# Side-chain swaps in a nanobody directed at a DUF2442 protein

The target is a DUF2442 domain-containing protein from Bacillales.

Target sequence: MRITSVIPTRNFKLLLVFDMQEYRIVDIRKFLKDDSGLLAEVRDDLELFLQVTLDDIAGTVCWPNGVDFEPALLYQECMDVDFP

Starting nanobody, numbered sequentially along the chain: QVQLQESGGGLVQAGGSLRLSCAASGRTSDEIGSGWFRKAPGKEREFVAAIDYNNGRIYYADSVKGRFAFSRDNAKNTVYLQMNSLKPEDTAVYYCVAIRSSDDIDEDDDINLYWGQGTQVTVSS

Computed backbone of the complex, before any changes:
Amino acid sequence: MRITSVIPTRNFKLLLVFDMQEYRIVDIRKFLKDDSGLLAEVRDDLELFLQVTLDDIAGTVCWPNGVDFEPALLYQECMDVDFP
Amino acid sequence: QVQLQESGGGLVQAGGSLRLSCAASGRTSDEIGSGWFRKAPGKEREFVAAIDYNNGRIYYADSVKGRFAFSRDNAKNTVYLQMNSLKPEDTAVYYCVAIRSSDDIDEDDDINLYWGQGTQVTVSS
């Protein structure tokens, strides 16, 4: 499973495409609610959060502080987005 | 609200080119990205390309990399998909999407996707 597109929001959400499928949404505040350390930095620092990029080799999202995630874990927590 | 109108589809022989356009009307100030998806008969809708407006990054599906080019004309609120080296496998209805995100604290509605009506692309062998 690979992430092929990422767009962050200012409300700590990621709009993601998994395996070229439709958009899915992950709420990072909910996903990381009980975490600390570098994970809490991603959850709590908007300026850092918005610097998310796609690692084309790993097929996942990453942040400048070194945080990344297994795509399957993000997929388990995602919400569908309505489409026509 | 955002309304989208695609154009530029049609019938083309394999190896040919088409340029799709997607004109947006309505409010665009909250737009964080735009993209293209396609739907072929008997297949699920699939991602083609998208742009993140925060940083200008453009993402492509592996099947179209090097053949398709996404672009935007900000003055006209229009995005384009230049499709070159077309293959029969590219035959589909192509939809544009506008992605808006509100900073409102309403829990149900901070991300909205607006879809165009679709334009048919048919690539004959």

All structures and binding effects described here were computed rather than measured.

Round 1. The nanobody swaps I32T, G33D and S101T lowered predicted affinity sharply. In CDR1, Ile32 had rested against the target's Ile7; Thr32 lost that contact, while Asp33 settled against Ile7. In CDR3, residue 101 moved from the target's Thr9 to Asn11, and the whole pose shifted. Exchanging a hydrocarbon neighbor for a carboxylate probably suited Ile7 poorly. The starting design remained the running best.

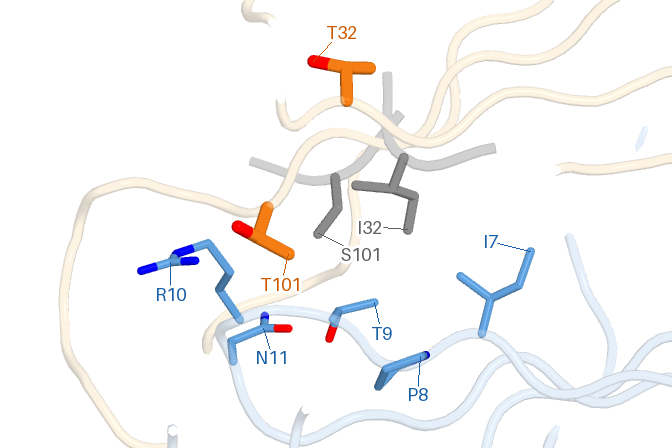
S101T and I32T near target Ile7, Thr9 and Asn11, with old side chains gray, new ones orange and target residues blue. Each close-up shows one of several predicted models, with close polar atoms joined by dashes; the text goes by what most predictions agree on, which may be fewer bonds.

Round 2. D52K and N54D, both in CDR2, were predicted to destabilize the complex severely. Asp52 had lain against the target's Ile7, and Asn54 had grazed its Pro8. The variant could not be placed reliably, so its contacts were unknown. A long lysine and a new carboxylate may have fitted badly beside these nonpolar residues. Neither swap was kept.

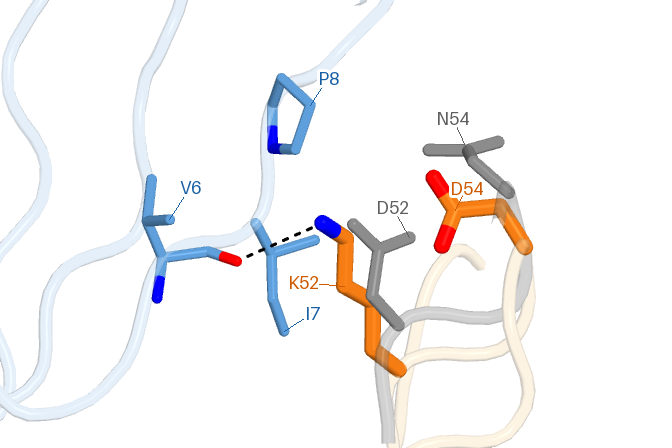
D52K and N54D beside target Val6, Ile7 and Pro8.

Round 3. With D52Y, D104Y and I111T, predicted affinity fell steeply, and no dependable binding geometry emerged. In the running best, Ile111 of CDR3 covered the target's Thr9, Lys13 and Ile25, whereas Asp104 only brushed its Asn11. Threonine offered less nonpolar surface for that patch, and Tyr52 may have crowded the target's Ile7. The swaps were discarded.

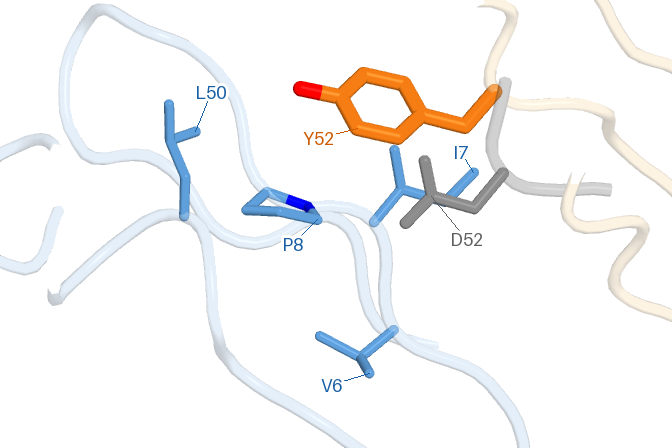
D52Y with target Val6, Ile7, Pro8 and Leu50.

Round 4. Y59K and L113R brought a large fall in predicted affinity and were dropped. Tyr59 in CDR2 had lain across the target's Ser5, Val6 and Leu54, hydrogen bonding to the Val6 backbone. Leu113 in CDR3 had met the target's Tyr23 and Val81. The new pose was uncertain, but flexible cations were plausibly poor substitutes at two sites that used nonpolar surface.

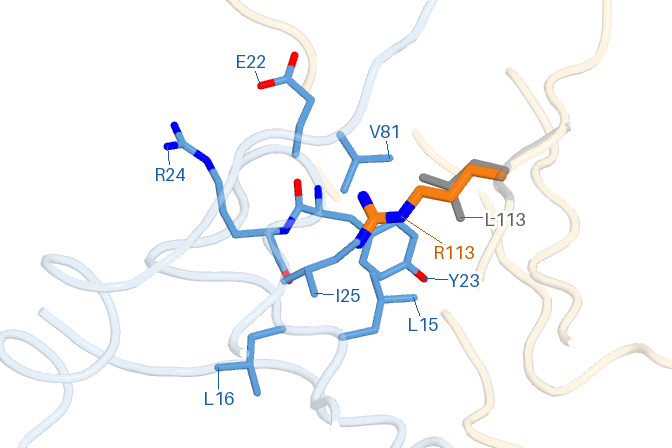
L113R, laid onto the earlier design's pose, near target Leu15, Tyr23 and Val81.

Round 5. The combination G33R, A50L and D103S was predicted to destabilize the complex greatly, and the running best stood. Gly33 had been at the margin of the target's Ile7, and Ala50 in CDR2 at the margin of its Ser5 and Tyr23. Larger side chains may have lacked room there. Serine also could not reproduce the salt bridge from Asp103 in CDR3 to the target's Arg10. Without a trustworthy pose, these explanations stayed tentative.

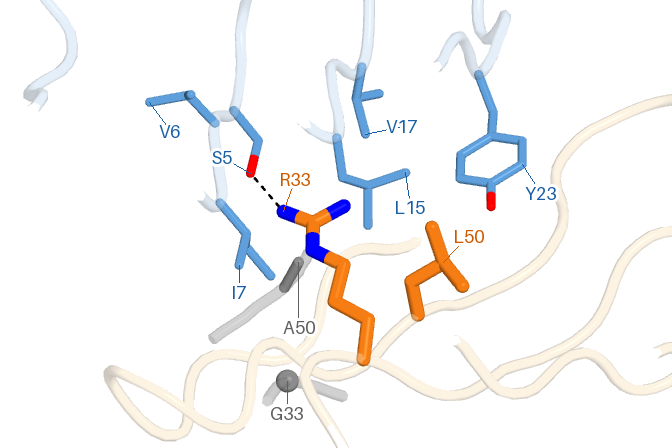
G33R and A50L facing target Ser5, Ile7 and Tyr23.

Round 6. Predicted affinity dropped heavily with G33F and D103E, which were not retained. The variant's placement was again unresolved. Glutamate preserved the charge that had paired with the target's Arg10, though at a longer reach. Phenylalanine was the more drastic change, putting a ring near the target's Ile7 where there had been no side chain, so crowding was a reasonable suspicion.

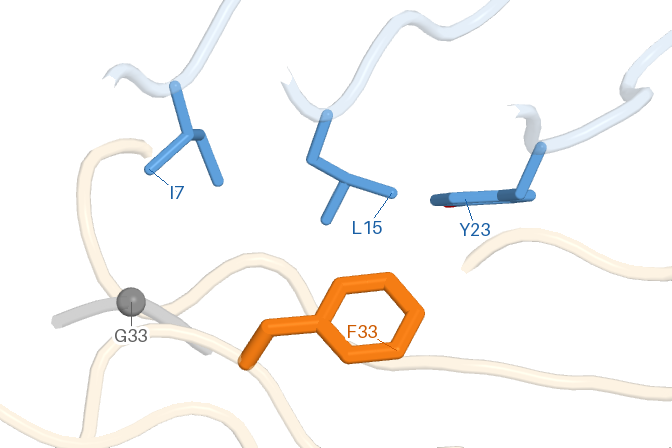
G33F with target Ile7, Leu15 and Tyr23.

Round 7. D52F, I99L and L113T together cut predicted affinity sharply and were set aside. Ile99 in CDR3 had contacted the target's Leu15 and Tyr23, with Leu113 sharing Tyr23. The swaps reshaped one of these hydrophobic side chains, shrank the other and added bulk near the target's Ile7. Any of them could have disturbed the fit, and no credible pose was available to distinguish them.

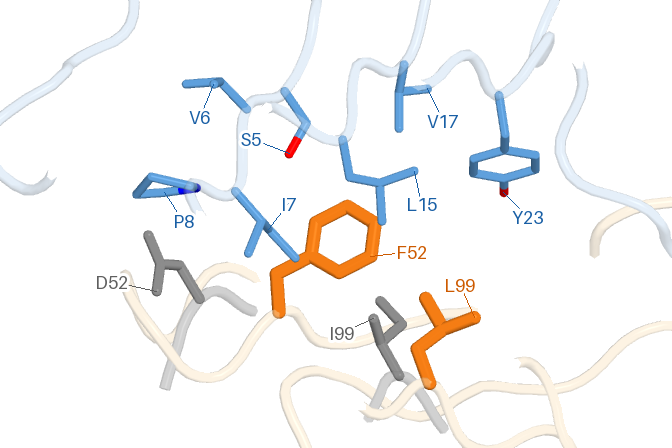
D52F and I99L near target Ile7, Leu15 and Tyr23.

Round 8. R57K, S102A and I111L lowered predicted affinity, leaving the running best unchanged. Neither arginine nor lysine at CDR2 position 57 held a steady contact. In CDR3, Ala102 lost the backbone hydrogen bond that serine had made to the target's Asn11. Leu111 kept the target's Thr9 and Ile25 but traded Lys13 for Leu15, and the nanobody's Asp110 lost its hydrogen bond to Asn11. These modest swaps apparently loosened the loop's polar attachments.

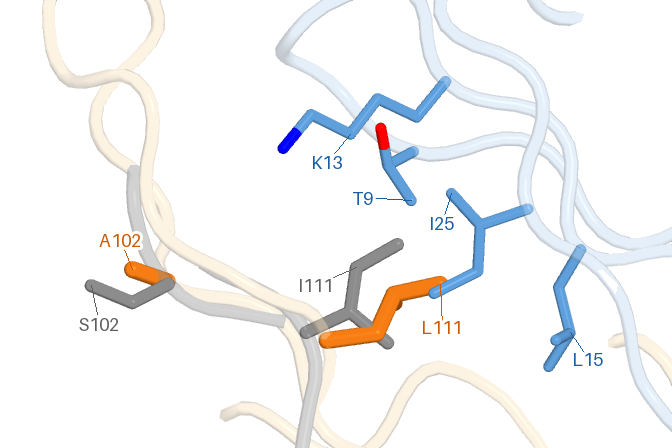
I111L and S102A with target Thr9, Lys13, Leu15 and Ile25.

Round 9. A severe destabilization was predicted for D52I, I99M and S102Q, so none was carried forward. The variant had no well-defined position on the target. Isoleucine might have seemed a natural partner for the target's Ile7, but its branching may have been awkward at position 52. Methionine added flexibility opposite the target's Leu15 and Tyr23, and glutamine added length near its Asn11.

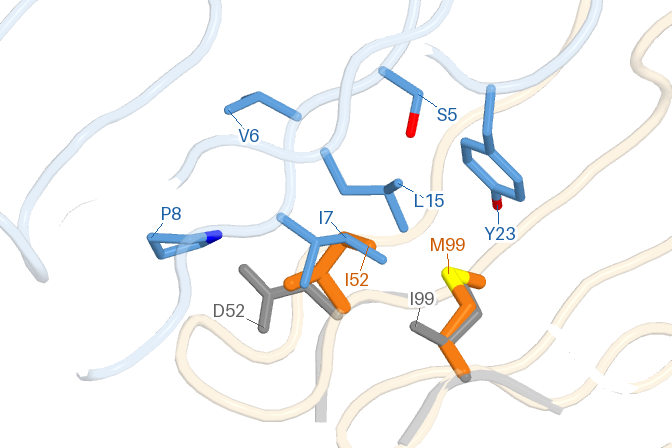
D52I and I99M, laid onto the earlier design's pose, near target Ile7, Leu15 and Tyr23.

Round 10. Under I32V, I99W and D104K, predicted affinity fell far below that of the running best, which was retained. Trp99 kept the target's Leu15 but exchanged Tyr23 for Ile7, while Val32 moved from Ile7 to Thr9. Lys104 remained peripheral. Framework Phe47 lost its backbone hydrogen bond to the target's Met20. The large indole may have displaced its neighbors instead of filling an empty space.

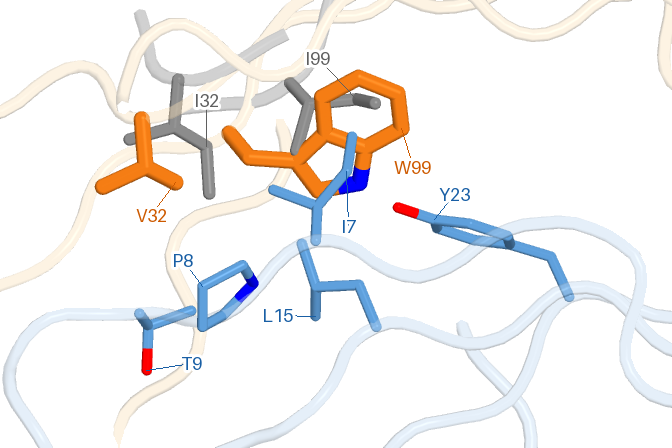
I99W and I32V with target Ile7, Thr9, Leu15 and Tyr23.

Round 11. I32V and R57N left predicted affinity essentially unchanged. Val32 maintained the contact with the target's Ile7, and Asn57 only skimmed its Val52 and Thr53. The nanobody's Asn54 gained a hydrogen bond to the backbone of target Pro8, while Tyr59 lost its bond to Val6, changes that may have offset each other. Valine thus appeared tolerable at position 32, but the running best was not replaced.

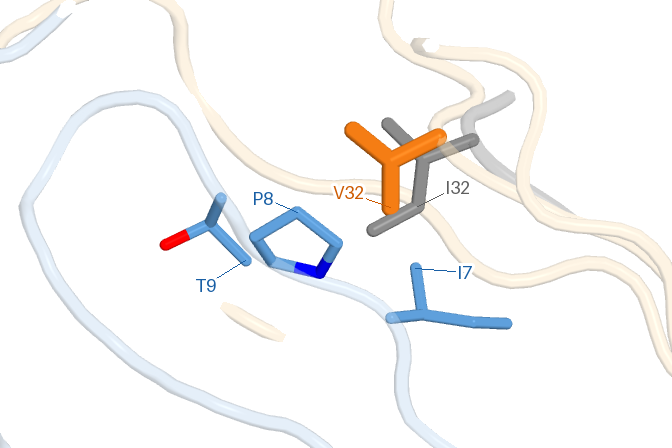
I32V beside target Ile7, Pro8 and Thr9.

Round 12. I99L and S101T were predicted to destabilize the complex and were not adopted. Leu99 still met the target's Leu15 and Tyr23, and Thr101 still met its Thr9. The nanobody's Asp110 no longer nestled against target Lys13, but the framework gained contacts, including a hydrogen bond from Trp115 to the backbone of target Asp82. The contacts did not clearly explain the decline.

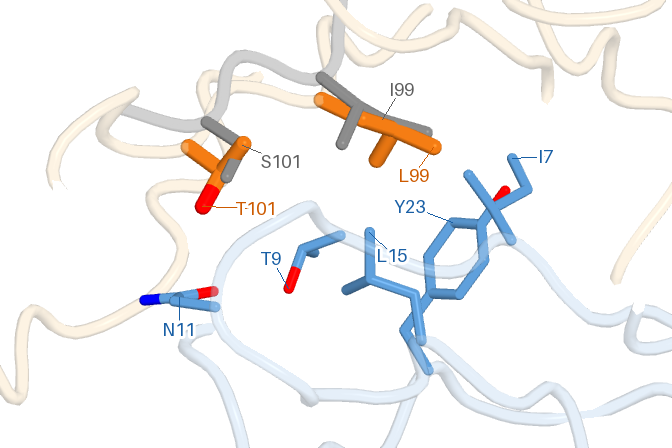
I99L and S101T facing target Thr9, Leu15 and Tyr23.

Round 13. Predicted affinity fell markedly with I99W, S101N and D110K, and the variant was discarded. Trp99 reached the target's Ile7 and Leu15 and hydrogen bonded to its Tyr23, while Asn101 bonded to the Arg10 backbone. However, Asp110 had formed a salt bridge with the target's Lys13 and a hydrogen bond with Asn11, and Lys110 hardly reached either. Reversing that charge probably contributed, although tryptophan's bulk also remained suspect.

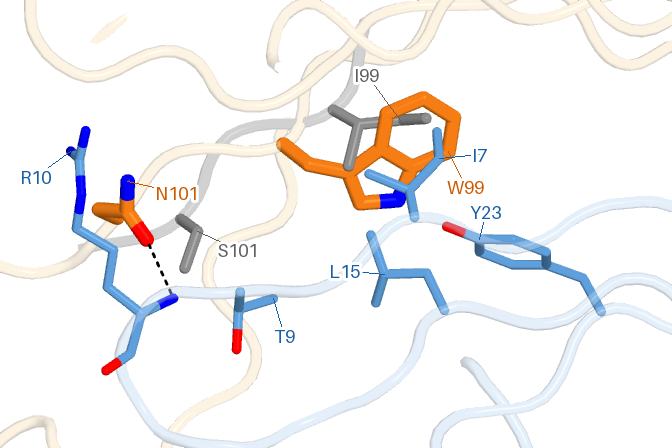
I99W and S101N with target Ile7, Arg10, Leu15 and Tyr23.

Round 14. G33T, I51V and L113W reduced predicted affinity, so the starting design stayed the running best. Thr33 met the target's Ile7 as the nanobody's Ile32 moved off it to Thr9, and Val51 in CDR2 remained marginal. Trp113 kept the target's Val81 and reached Phe83 but gave up Tyr23. Both enlarged side chains seemed to rearrange existing contacts more than add to them.

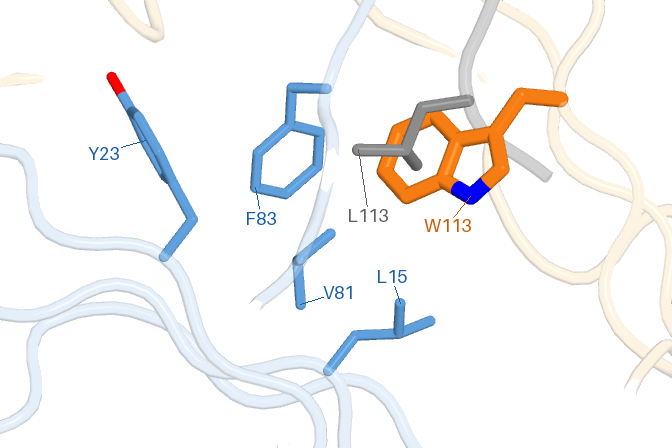
L113W among target Leu15, Tyr23, Val81 and Phe83.

Round 15. With I32V and L113F, predicted affinity rose. Val32 stayed against the target's Ile7. Phe113 retained the target's Tyr23 and exchanged Val81 for Leu15, which the nanobody's Ile111 now also contacted. Asn54 regained the hydrogen bond to target Pro8 seen in round 11, although the framework lost some contact with the target's tail. Since I32V had belonged to a neutral pair, the phenyl ring's fit on this hydrophobic patch was the likelier cause, though it was not tested alone. Both swaps entered the new running best.

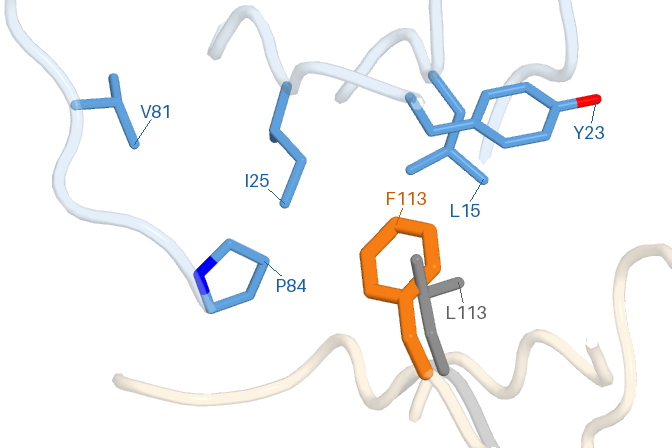
L113F with target Leu15, Tyr23 and Val81.

Round 16. Adding A50L, I51V and S102Y made predicted affinity fall, and all three were dropped. Leu50 made only glancing contact with the target's Ser5, Ile7 and Val17, and Val51 stayed peripheral. Tyr102 lost serine's backbone hydrogen bond to the target's Asn11, while framework Phe47 left its Ser5. The added bulk apparently bought little close packing in return.

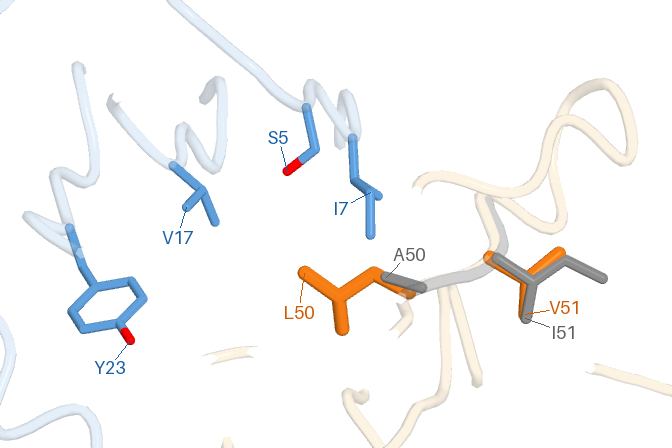
A50L and I51V near target Ser5, Ile7, Val17 and Tyr23.

Round 17. Although chemically conservative, D52E, I99L and D110E were predicted to destabilize the complex severely. No reliable pose was found, and the round 15 design remained the running best. Each glutamate kept the charge but extended it by a methylene group. That may have crowded the target's Ile7 at position 52 or misaligned the bonds from position 110 to its Asn11 and Lys13. Leu99 could also have contributed.

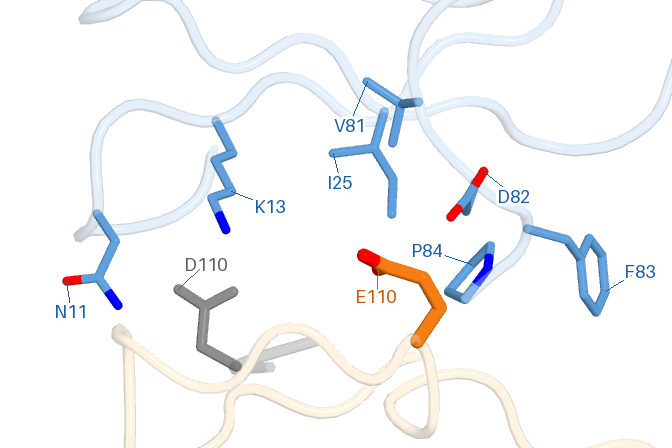
D110E, laid onto the earlier design's pose, near target Asn11 and Lys13.

Round 18. D52N, N54F and I105P were predicted to stabilize the complex. Phe54 gave up the hydrogen bond to the target's Pro8 and instead lay against Pro8, Arg10 and Leu50, whose hydrocarbon portions could suit a ring. Asn52, uncharged and similar in size to aspartate, sat lightly by the target's Ile7. In CDR3, Ile105 had touched the target's Asn11, whereas Pro105 made a backbone hydrogen bond to its Arg29. Framework Phe47 shifted its backbone bond from target Met20 to Gln21. No swap could be credited alone, and all three were kept.

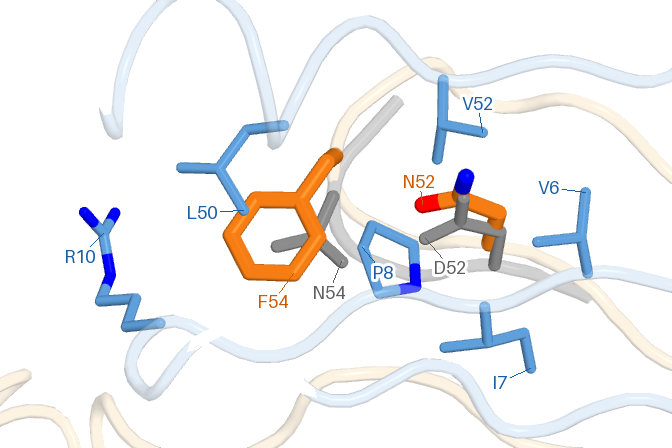
N54F and D52N with target Ile7, Pro8, Arg10 and Leu50.

The round 18 design was the best overall. It carried I32V, D52N, N54F, I105P and L113F, had a confidently modelled interface and exceeded the starting design in predicted affinity.

Final sequence: QVQLQESGGGLVQAGGSLRLSCAASGRTSDEVGSGWFRKAPGKEREFVAAINYFNGRIYYADSVKGRFAFSRDNAKNTVYLQMNSLKPEDTAVYYCVAIRSSDDPDEDDDINFYWGQGTQVTVSS

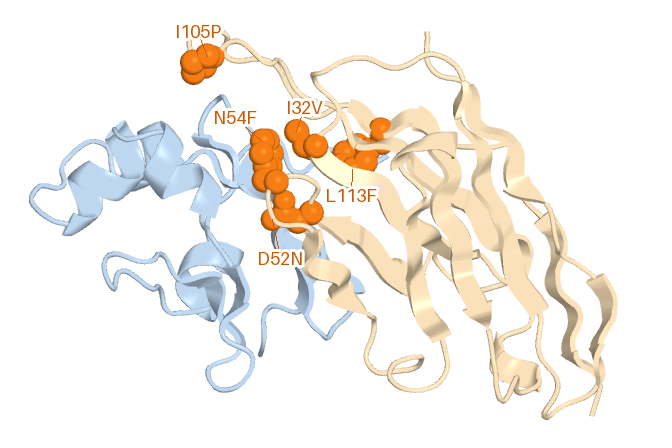
The whole final complex, with the target pale blue, the nanobody pale orange and side chains that differ from the start as orange spheres.

For this target, the predictions favored moderately sized hydrophobic side chains over its exposed strands: nanobody Val32 against target Ile7, Ile99 and Phe113 against Leu15, and Ile111 against Thr9 and Ile25. Aromatic rings suited the flanks, with Phe54 at target Pro8, Arg10 and Leu50, and Tyr59 along Thr4 to Val6. Framework Phe37, Phe47 and Trp115 covered the region around target Tyr23 and Phe83.

The favored design also paired charges. Its Asp103 met target Arg10, Asp108 met Lys13 in place of the original Asp110, and Arg57 met Asp56. Backbone hydrogen bonds tied CDR3 to the target's Asn11, Lys13 and Arg29, and compact Ser101 rested on Thr9.

The predictions disfavored variants with a side chain added at nanobody position 33, leucine at 50, anything but a small polar residue at 52, or a replacement for Ile99 or Ile111. They likewise disfavored lysine at 59 or 110, and arginine, threonine or tryptophan at 113. Because every swap was tested alongside others, these preferences were inferred from combinations, and each would need testing alone.